# Fitting a minibinder to a Shimia host attachment protein

The binder covered a patch of strands, with a neighbouring helix and loop, on a host attachment protein from an unclassified Shimia. This surface mixed hydrophobic side chains, exposed backbone and positive charges. All structures and binding outcomes here were computed, and none was measured.

Target sequence: MGIVSKGTWVVVADGEKALFFKNVATAFDPKFRLISSLTSQHRNLQATTDRPGRRTDGGPGQKSAMEQTDTQRIALKRFAQDLADRLLQQERRGSFPKLVIVAAPQLMGTLRNQLHKSVLSKVIAQIDKTLTNHSAERLDKVLKSELVSV

Starting binder: MTEEELREYAKEKGYESVEEYIRAELREEYKVLYKELGMKEDFDEEFEHFYEDNKEDMLEELLN

Predicted complex (target, then binder):
Amino acid sequence: MGIVSKGTWVVVADGEKALFFKNVATAFDPKFRLISSLTSQHRNLQATTDRPGRRTDGGPGQKSAMEQTDTQRIALKRFAQDLADRLLQQERRGSFPKLVIVAAPQLMGTLRNQLHKSVLSKVIAQIDKTLTNHSAERLDKVLKSELVSV
Amino acid sequence: MTEEELREYAKEKGYESVEEYIRAELREEYKVLYKELGMKEDFDEEFEHFYEDNKEDMLEELLN
């Protein structure tokens, strides 16, 4: 776990949203301020009803289960692309010297494949945890616990 | 949109300037985040930080 200097960004994400924080204080006593968020446009645990009622007939129902898995995988990839694009945009603007990614494991794997090398070169830590369902107070405590060295 | 179109759009929405429009839009976004995260810090103080962090990005997005 690296030391999070002033200006380091911390992204906390799952497959449906990402929260962007910045350390606005010191590495010894950080303060993580919310910068922005990104929300997936396709929050769908089951997307089998997205199409109008026209389905090609003659197949067994097994297609529906495979379509659900493919839809979830596609939505995850699309959100990871949006997140990667946002991070590249911000990296090119010089918004962060260093980056920490805290993400659900399935998002982390996909995200690493989609991040530009210039963004990856600034990633100092990757934490495979789903922390997006916490209050700001609890997130601050968890981030300090994970990221502050003694 | 162009800068002229954005000024006209802001006026049509009842704002005196593009900056007022952007501030209002960011405030609405921040209200949602503030509530979802259960924040206890002073809203107006923290919103000013959020506004400063996001105003240029929102302007760029609106102009593209």

Each step altered the incumbent, the best design so far. Labels such as I35 denote target residues unless marked as the binder's.

## The face of helix 3

Step 1 changed H to Y at position 49, F to Y at 50, N to S at 54 and D to N at 57. The old residues contacted, respectively, R33, the I35 side chain, the I35 backbone, and Q90 with R93. The set made the binder stickier in the prediction and was carried forward. Both tyrosines packed on the target, position 50 now spanning L34, I35 and S36. The serine kept the backbone hydrogen bond, and the asparagine bonded to Q90 and R93 while packing on R86. Broader packing may have helped, though no substitution was isolated.

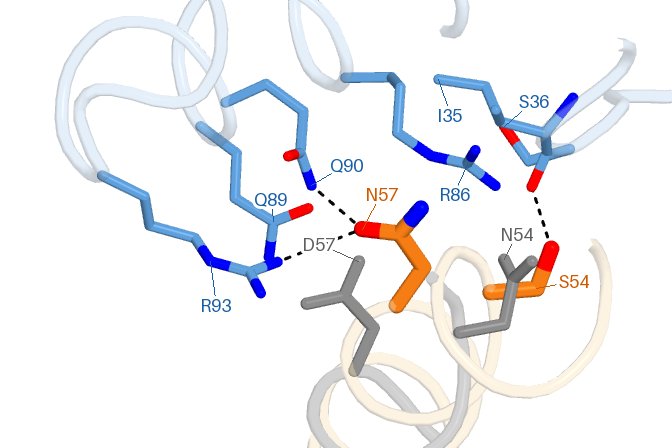
D to N at 57 and N to S at 54 near I35, R86, Q90 and R93, with old side chains gray, new ones orange and target residues blue. Only one of the repeated predictions is pictured each time, with dashes for its possible hydrogen bonds; some don't hold up in repeat predictions, and the text doesn't count them.

Step 2 changed E to K at position 28, which had no steady contact, and E to D at 60, which bonded to Q89 and R93. The pair produced a predicted gain in binding and joined the incumbent. The aspartate kept both partners and the lysine found none, so the contacts did not explain the gain.

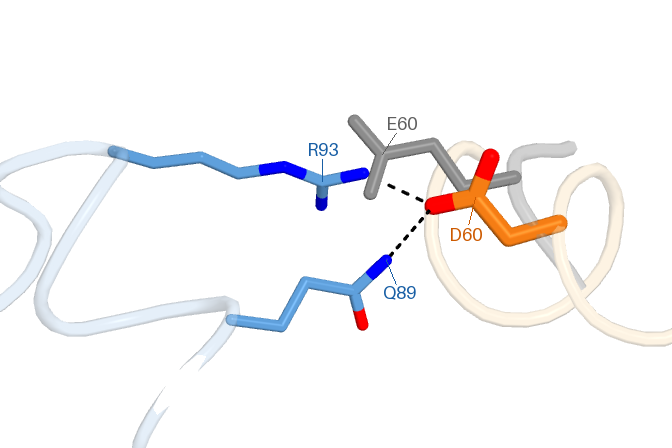
E to D at 60 beside Q89 and R93.

Step 3 changed E to T at position 29, Y to R at 49, Y to F at 50 and S to P at 54. Positions 29 and 50 had hydrogen-bonded to S37, 49 had packed on R33, and 54 had bonded to the I35 backbone. The modelled binder was far looser and could not be placed reliably. Lost hydroxyls, arginine facing arginine, or proline disrupting the helix could each have contributed.

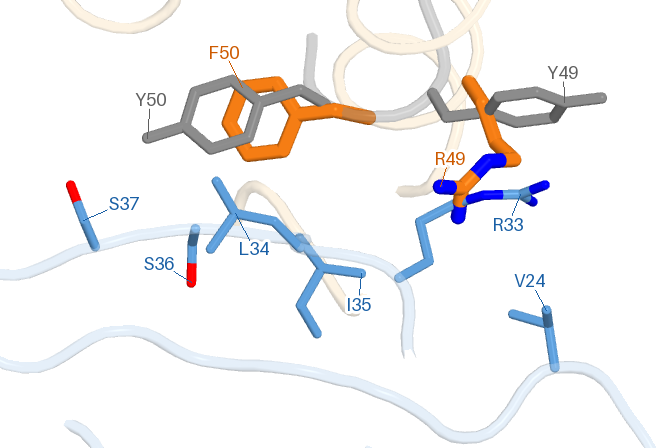
Overlay of Y to F at 50 and Y to R at 49 along R33 to S37.

## The L34 patch and its charged rim

Step 4 changed L to A at position 33 and D to T at 53, which had packed on L34 and I35, respectively. Computed affinity was essentially unaltered, and the incumbent stayed. The alanine only grazed L34, while the threonine packed on I35 and bonded to its backbone. A loss and a gain may have cancelled.

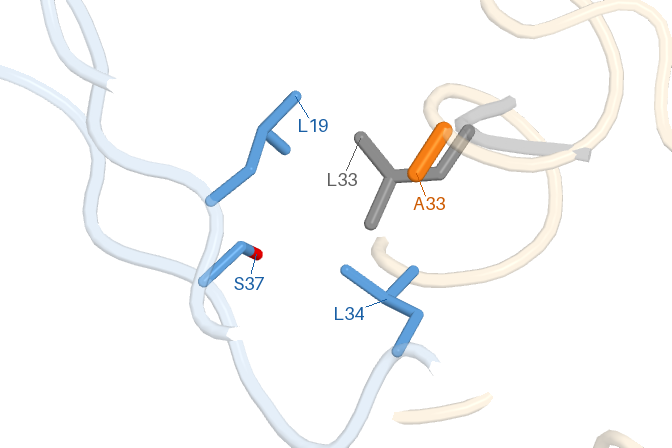
L to A at 33 near L19, L34 and S37.

Step 5 changed E to K at position 46 and E to D at 56, whose glutamates formed salt bridges with R33 and R93, respectively. The variant likely lost on binding by a wide margin, and no dependable pose emerged. Lysine would be expected to repel R33, although the shorter acid at 56 may also have mattered.

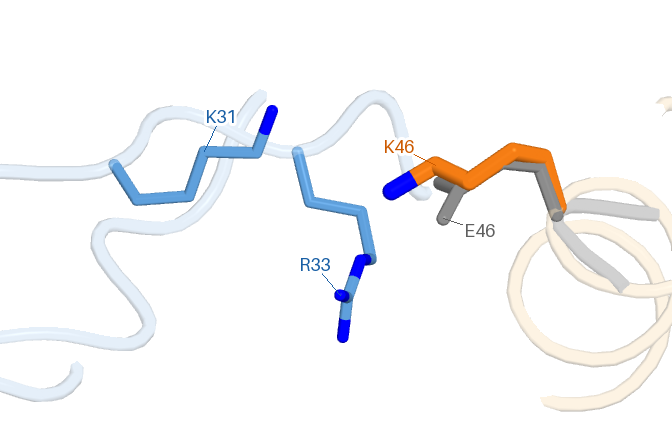
Overlay of E to K at 46 beside K31 and R33.

Step 6 changed E to K at position 36, L to Q at 37, E to M at 46 and E to N at 56. The glutamates had paired with K17, R33 and R93, and the leucine had packed on A136, backbone bonded to backbone. The result was likely a much poorer binder. It docked differently, with the glutamine against R112 and V123 and the methionine against K117, L120 and S121. Removing acids probably weakened its attraction to the original basic site.

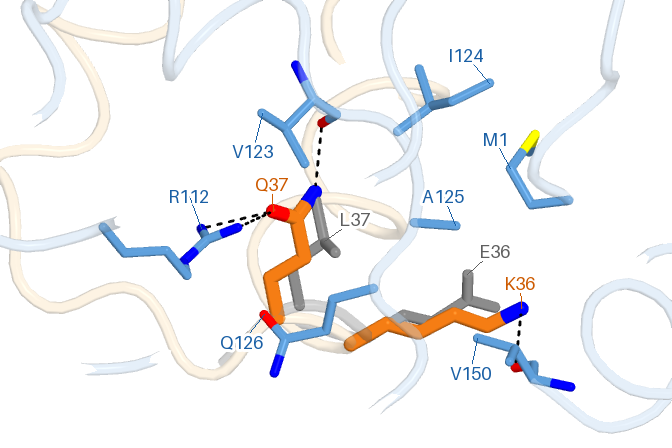
Overlay of L to Q at 37 and E to K at 36 near R112, V123 and V150.

Step 7 changed Y to R at position 30 and L to M at 33, both of which had packed on L34. The pair left the binder far less sticky in the prediction, with its placement uncertain. Since position 33 had accepted alanine in step 4, the likelier cause was a positive charge replacing a ring beside hydrophobic L34.

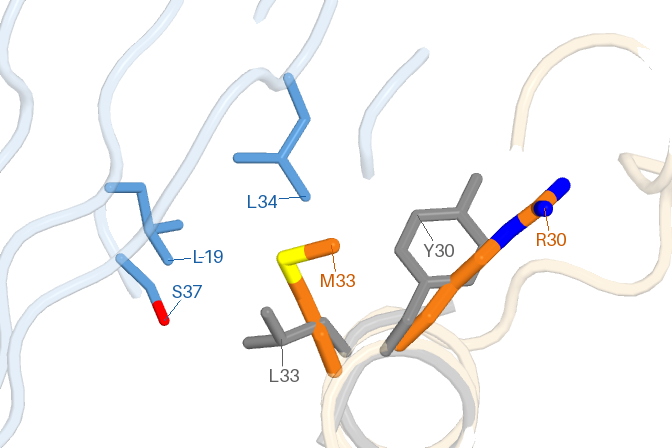
Overlay of L to M at 33 and Y to R at 30 near L19, L34 and S37.

Step 8 changed E to D at position 29, which hydrogen-bonded to S37, and L to E at 37, which lay against A136. These produced a large predicted loss in binding, without a trustworthy pose. The shorter acid might have missed S37, and a charge at 37 probably suited its nonpolar contact badly.

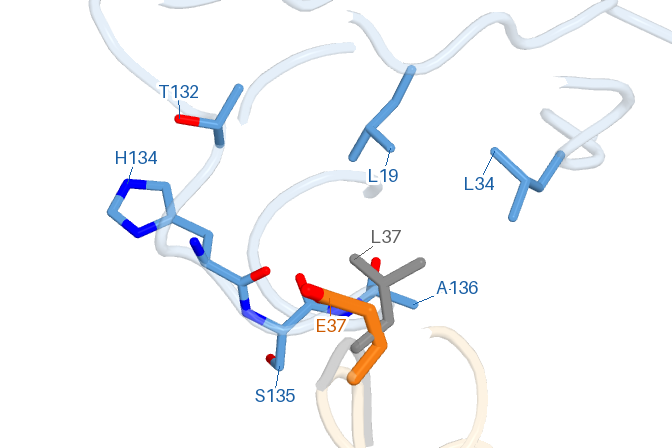
Overlay of L to E at 37 near L34, H134, S135 and A136.

## Around target R33 and I35

Step 9 changed only Y to T at position 49, where the ring packed on R33. The modelled binder was looser than the incumbent. Threonine still touched R33, but presumably offered less than an aromatic face, which can lie along an arginine and attract its charge.

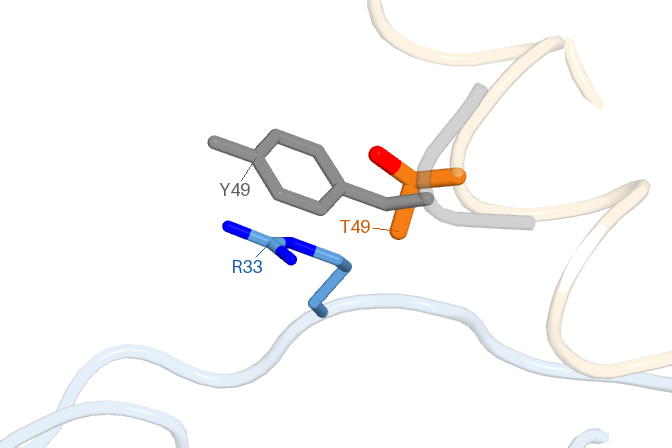
Y to T at 49 beside R33.

Step 10 changed E to Q at position 46 and E to N at 61, which had formed salt bridges with R33 and R86, respectively. Predicted affinity decreased. Each amide scarcely reached its arginine, suggesting that charge mattered at one or both positions and polarity alone was insufficient.

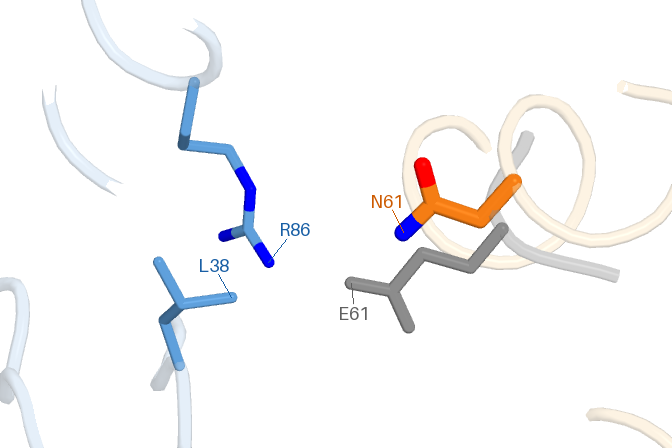
E to N at 61 near L38 and R86.

Step 11 changed E to Y at position 36, L to V at 37, Y to W at 49 and D to Y at 53. The old residues contacted K17, A136, R33 and I35, respectively. Against the incumbent, the set likely lost heavily on binding. Yet the rings reached further, 36 to T132, 49 to V24, and 53 to W9 and K22. The K17 salt bridge and the packing on A136 disappeared, which perhaps outweighed the added contacts.

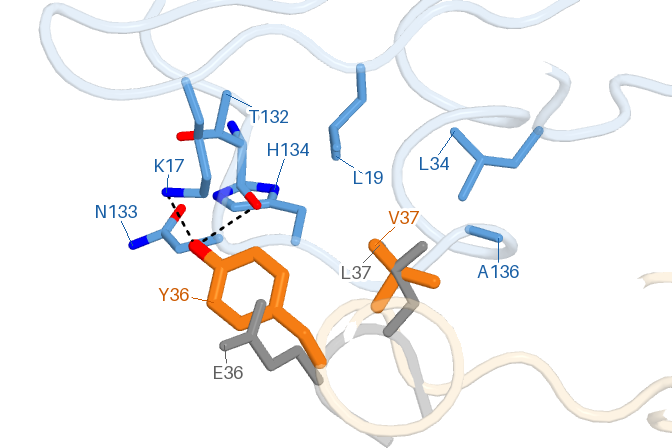
L to V at 37 and E to Y at 36 near K17, T132 and A136.

Step 12 changed only D to E at position 53, which packed on I35. The result was likely a better binder and became the incumbent. The glutamate kept that packing and formed a salt bridge with K22, while binder Y49 also settled on I35. The extra methylene probably let the acid reach K22 more comfortably.

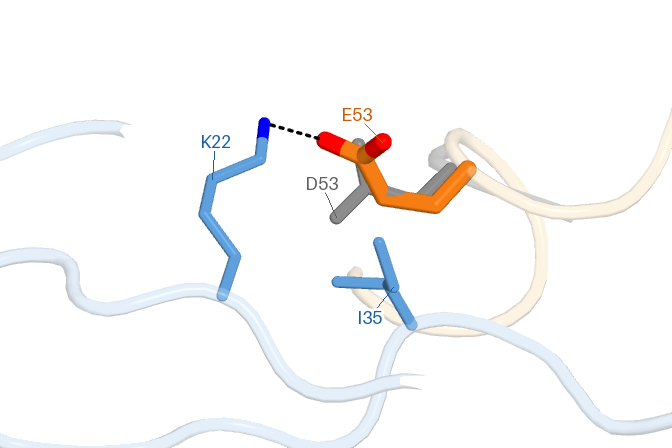
D to E at 53 beside K22 and I35.

Step 13 changed A to V at position 10, which had no steady contact, and Y to F at 30, which packed on L34. The pair rendered the binder stickier in the prediction and was retained. Phenylalanine still packed on L34, and valine remained off the target. A less polar ring may have suited L34, but the contacts could not apportion credit.

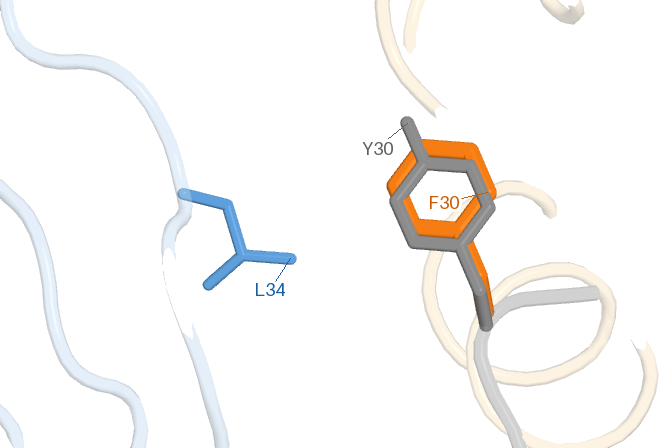
Y to F at 30 beside L34.

## The strand edge and outlying positions

Step 14 changed S to I at position 54, which bonded to the I35 backbone, and E to T at 56, by then only brushing R93. Together they produced a steep predicted loss in binding and no reliable pose. Isoleucine, bulkier and unable to make a side-chain hydrogen bond, was the likelier cause.

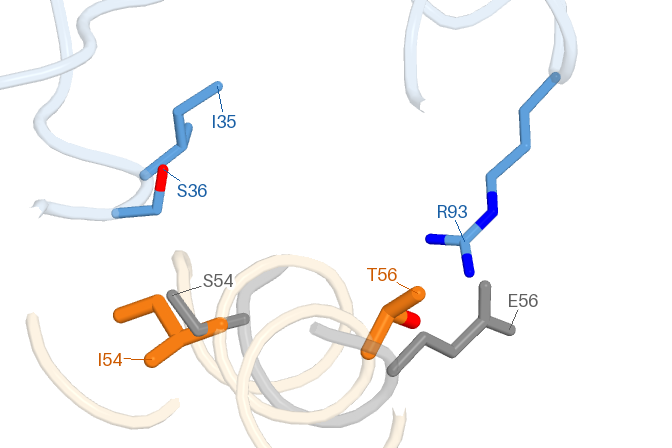
Overlay of S to I at 54 and E to T at 56 near I35, S36 and R93.

Step 15 changed Y to H at position 9 and Y to N at 21, neither in steady contact with the target. The modelled binder was looser. The new residues also stayed clear, while binder N57 traded packing on R86 for a hydrogen bond to R93. The tyrosines may have supported the binder's own fold.

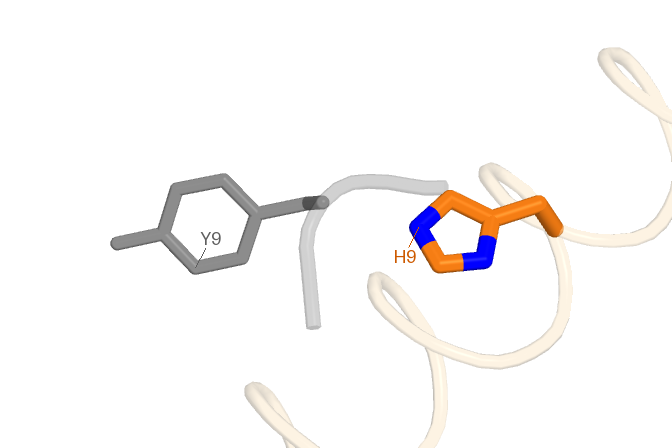
Overlay of Y to H at 9, with no target residue close enough to draw.

Step 16 changed E to D at position 25, which had no steady contact, and E to D at 53, which engaged K22 and I35. Computed affinity fell sharply. The aspartate at 53 kept those partners and added R33, but binder E46 lost R33, binder Y49 left I35, and binder Y50 lost its bond to the S37 backbone. The shorter acid may have disturbed its neighbours, though position 25 could have shared responsibility.

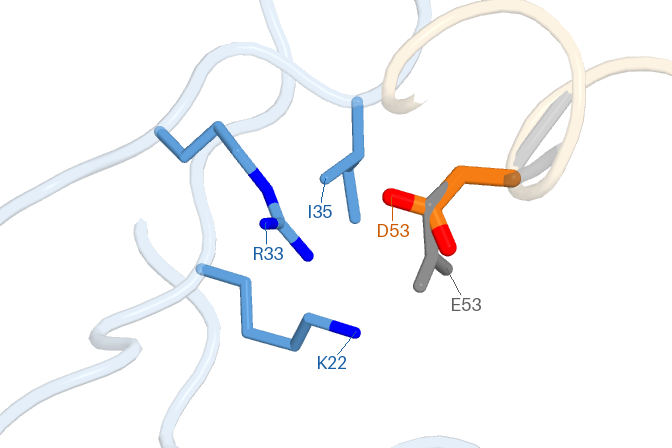
E to D at 53 among K22, R33 and I35.

Step 17 changed E to Y at position 25, still without a steady partner, and L to S at 37, which rested on A136. The variant likely lost on binding by a large margin. The pose shifted, with the tyrosine reaching N44 and L45 and the serine barely meeting H134 and S135. Losing the A136 anchor plausibly let the binder slide.

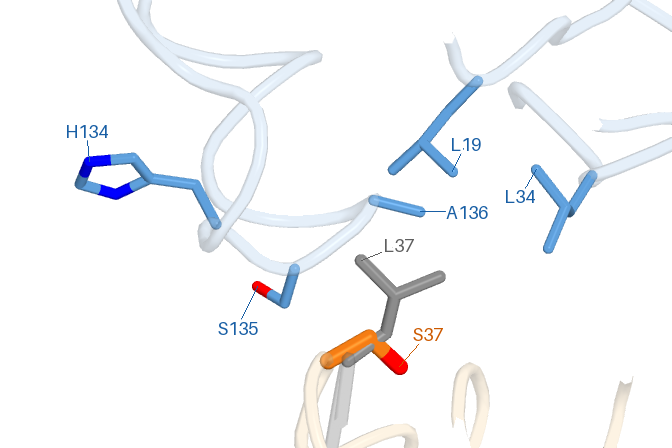
L to S at 37 near H134, S135 and A136.

## What this target wants from a binder

The best design came from step 13 and combined the substitutions of steps 1, 2, 12 and 13. It was predicted to bind far better than the start, with a confidently modelled interface.

Final binder: MTEEELREYVKEKGYESVEEYIRAELRKEFKVLYKELGMKEDFDEEFEYYYEESKENMLDELLN

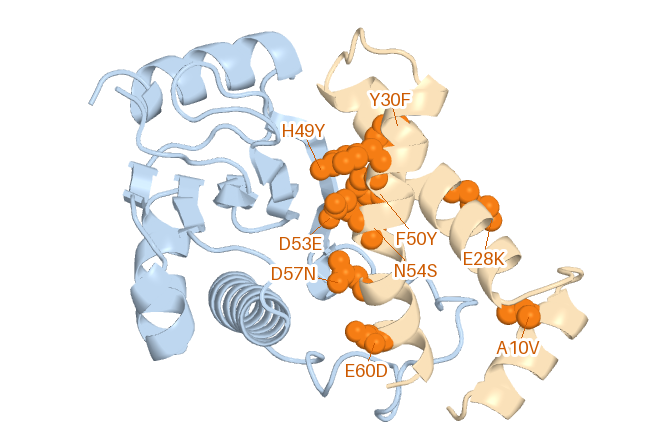
The whole final complex, target pale blue and binder pale orange, with side chains that differ from the start as orange spheres.

The predictions favored a hydrophobic centre, with binder F30 and L33 on target L34, binder L37 on target A136, and tyrosines at 49 and 50 along the strand from R33 to S37. They favored a small hydrogen-bonding side chain at 54 for the I35 backbone, with glutamate at 29 bonding to S37 and asparagine at 57 to Q90. Around this centre they favored acids at 36, 46, 53, 60 and 61, facing K17, R33, K22, R93 and R86, respectively, with glutamate preferred to aspartate at 53.

They disfavored a small residue at 49 and, on evidence from combined substitutions only, neutralized or reversed rim charges, a positive charge at 30, replacement of leucine at 37, proline or isoleucine at 54, and loss of the tyrosines at 9 and 21.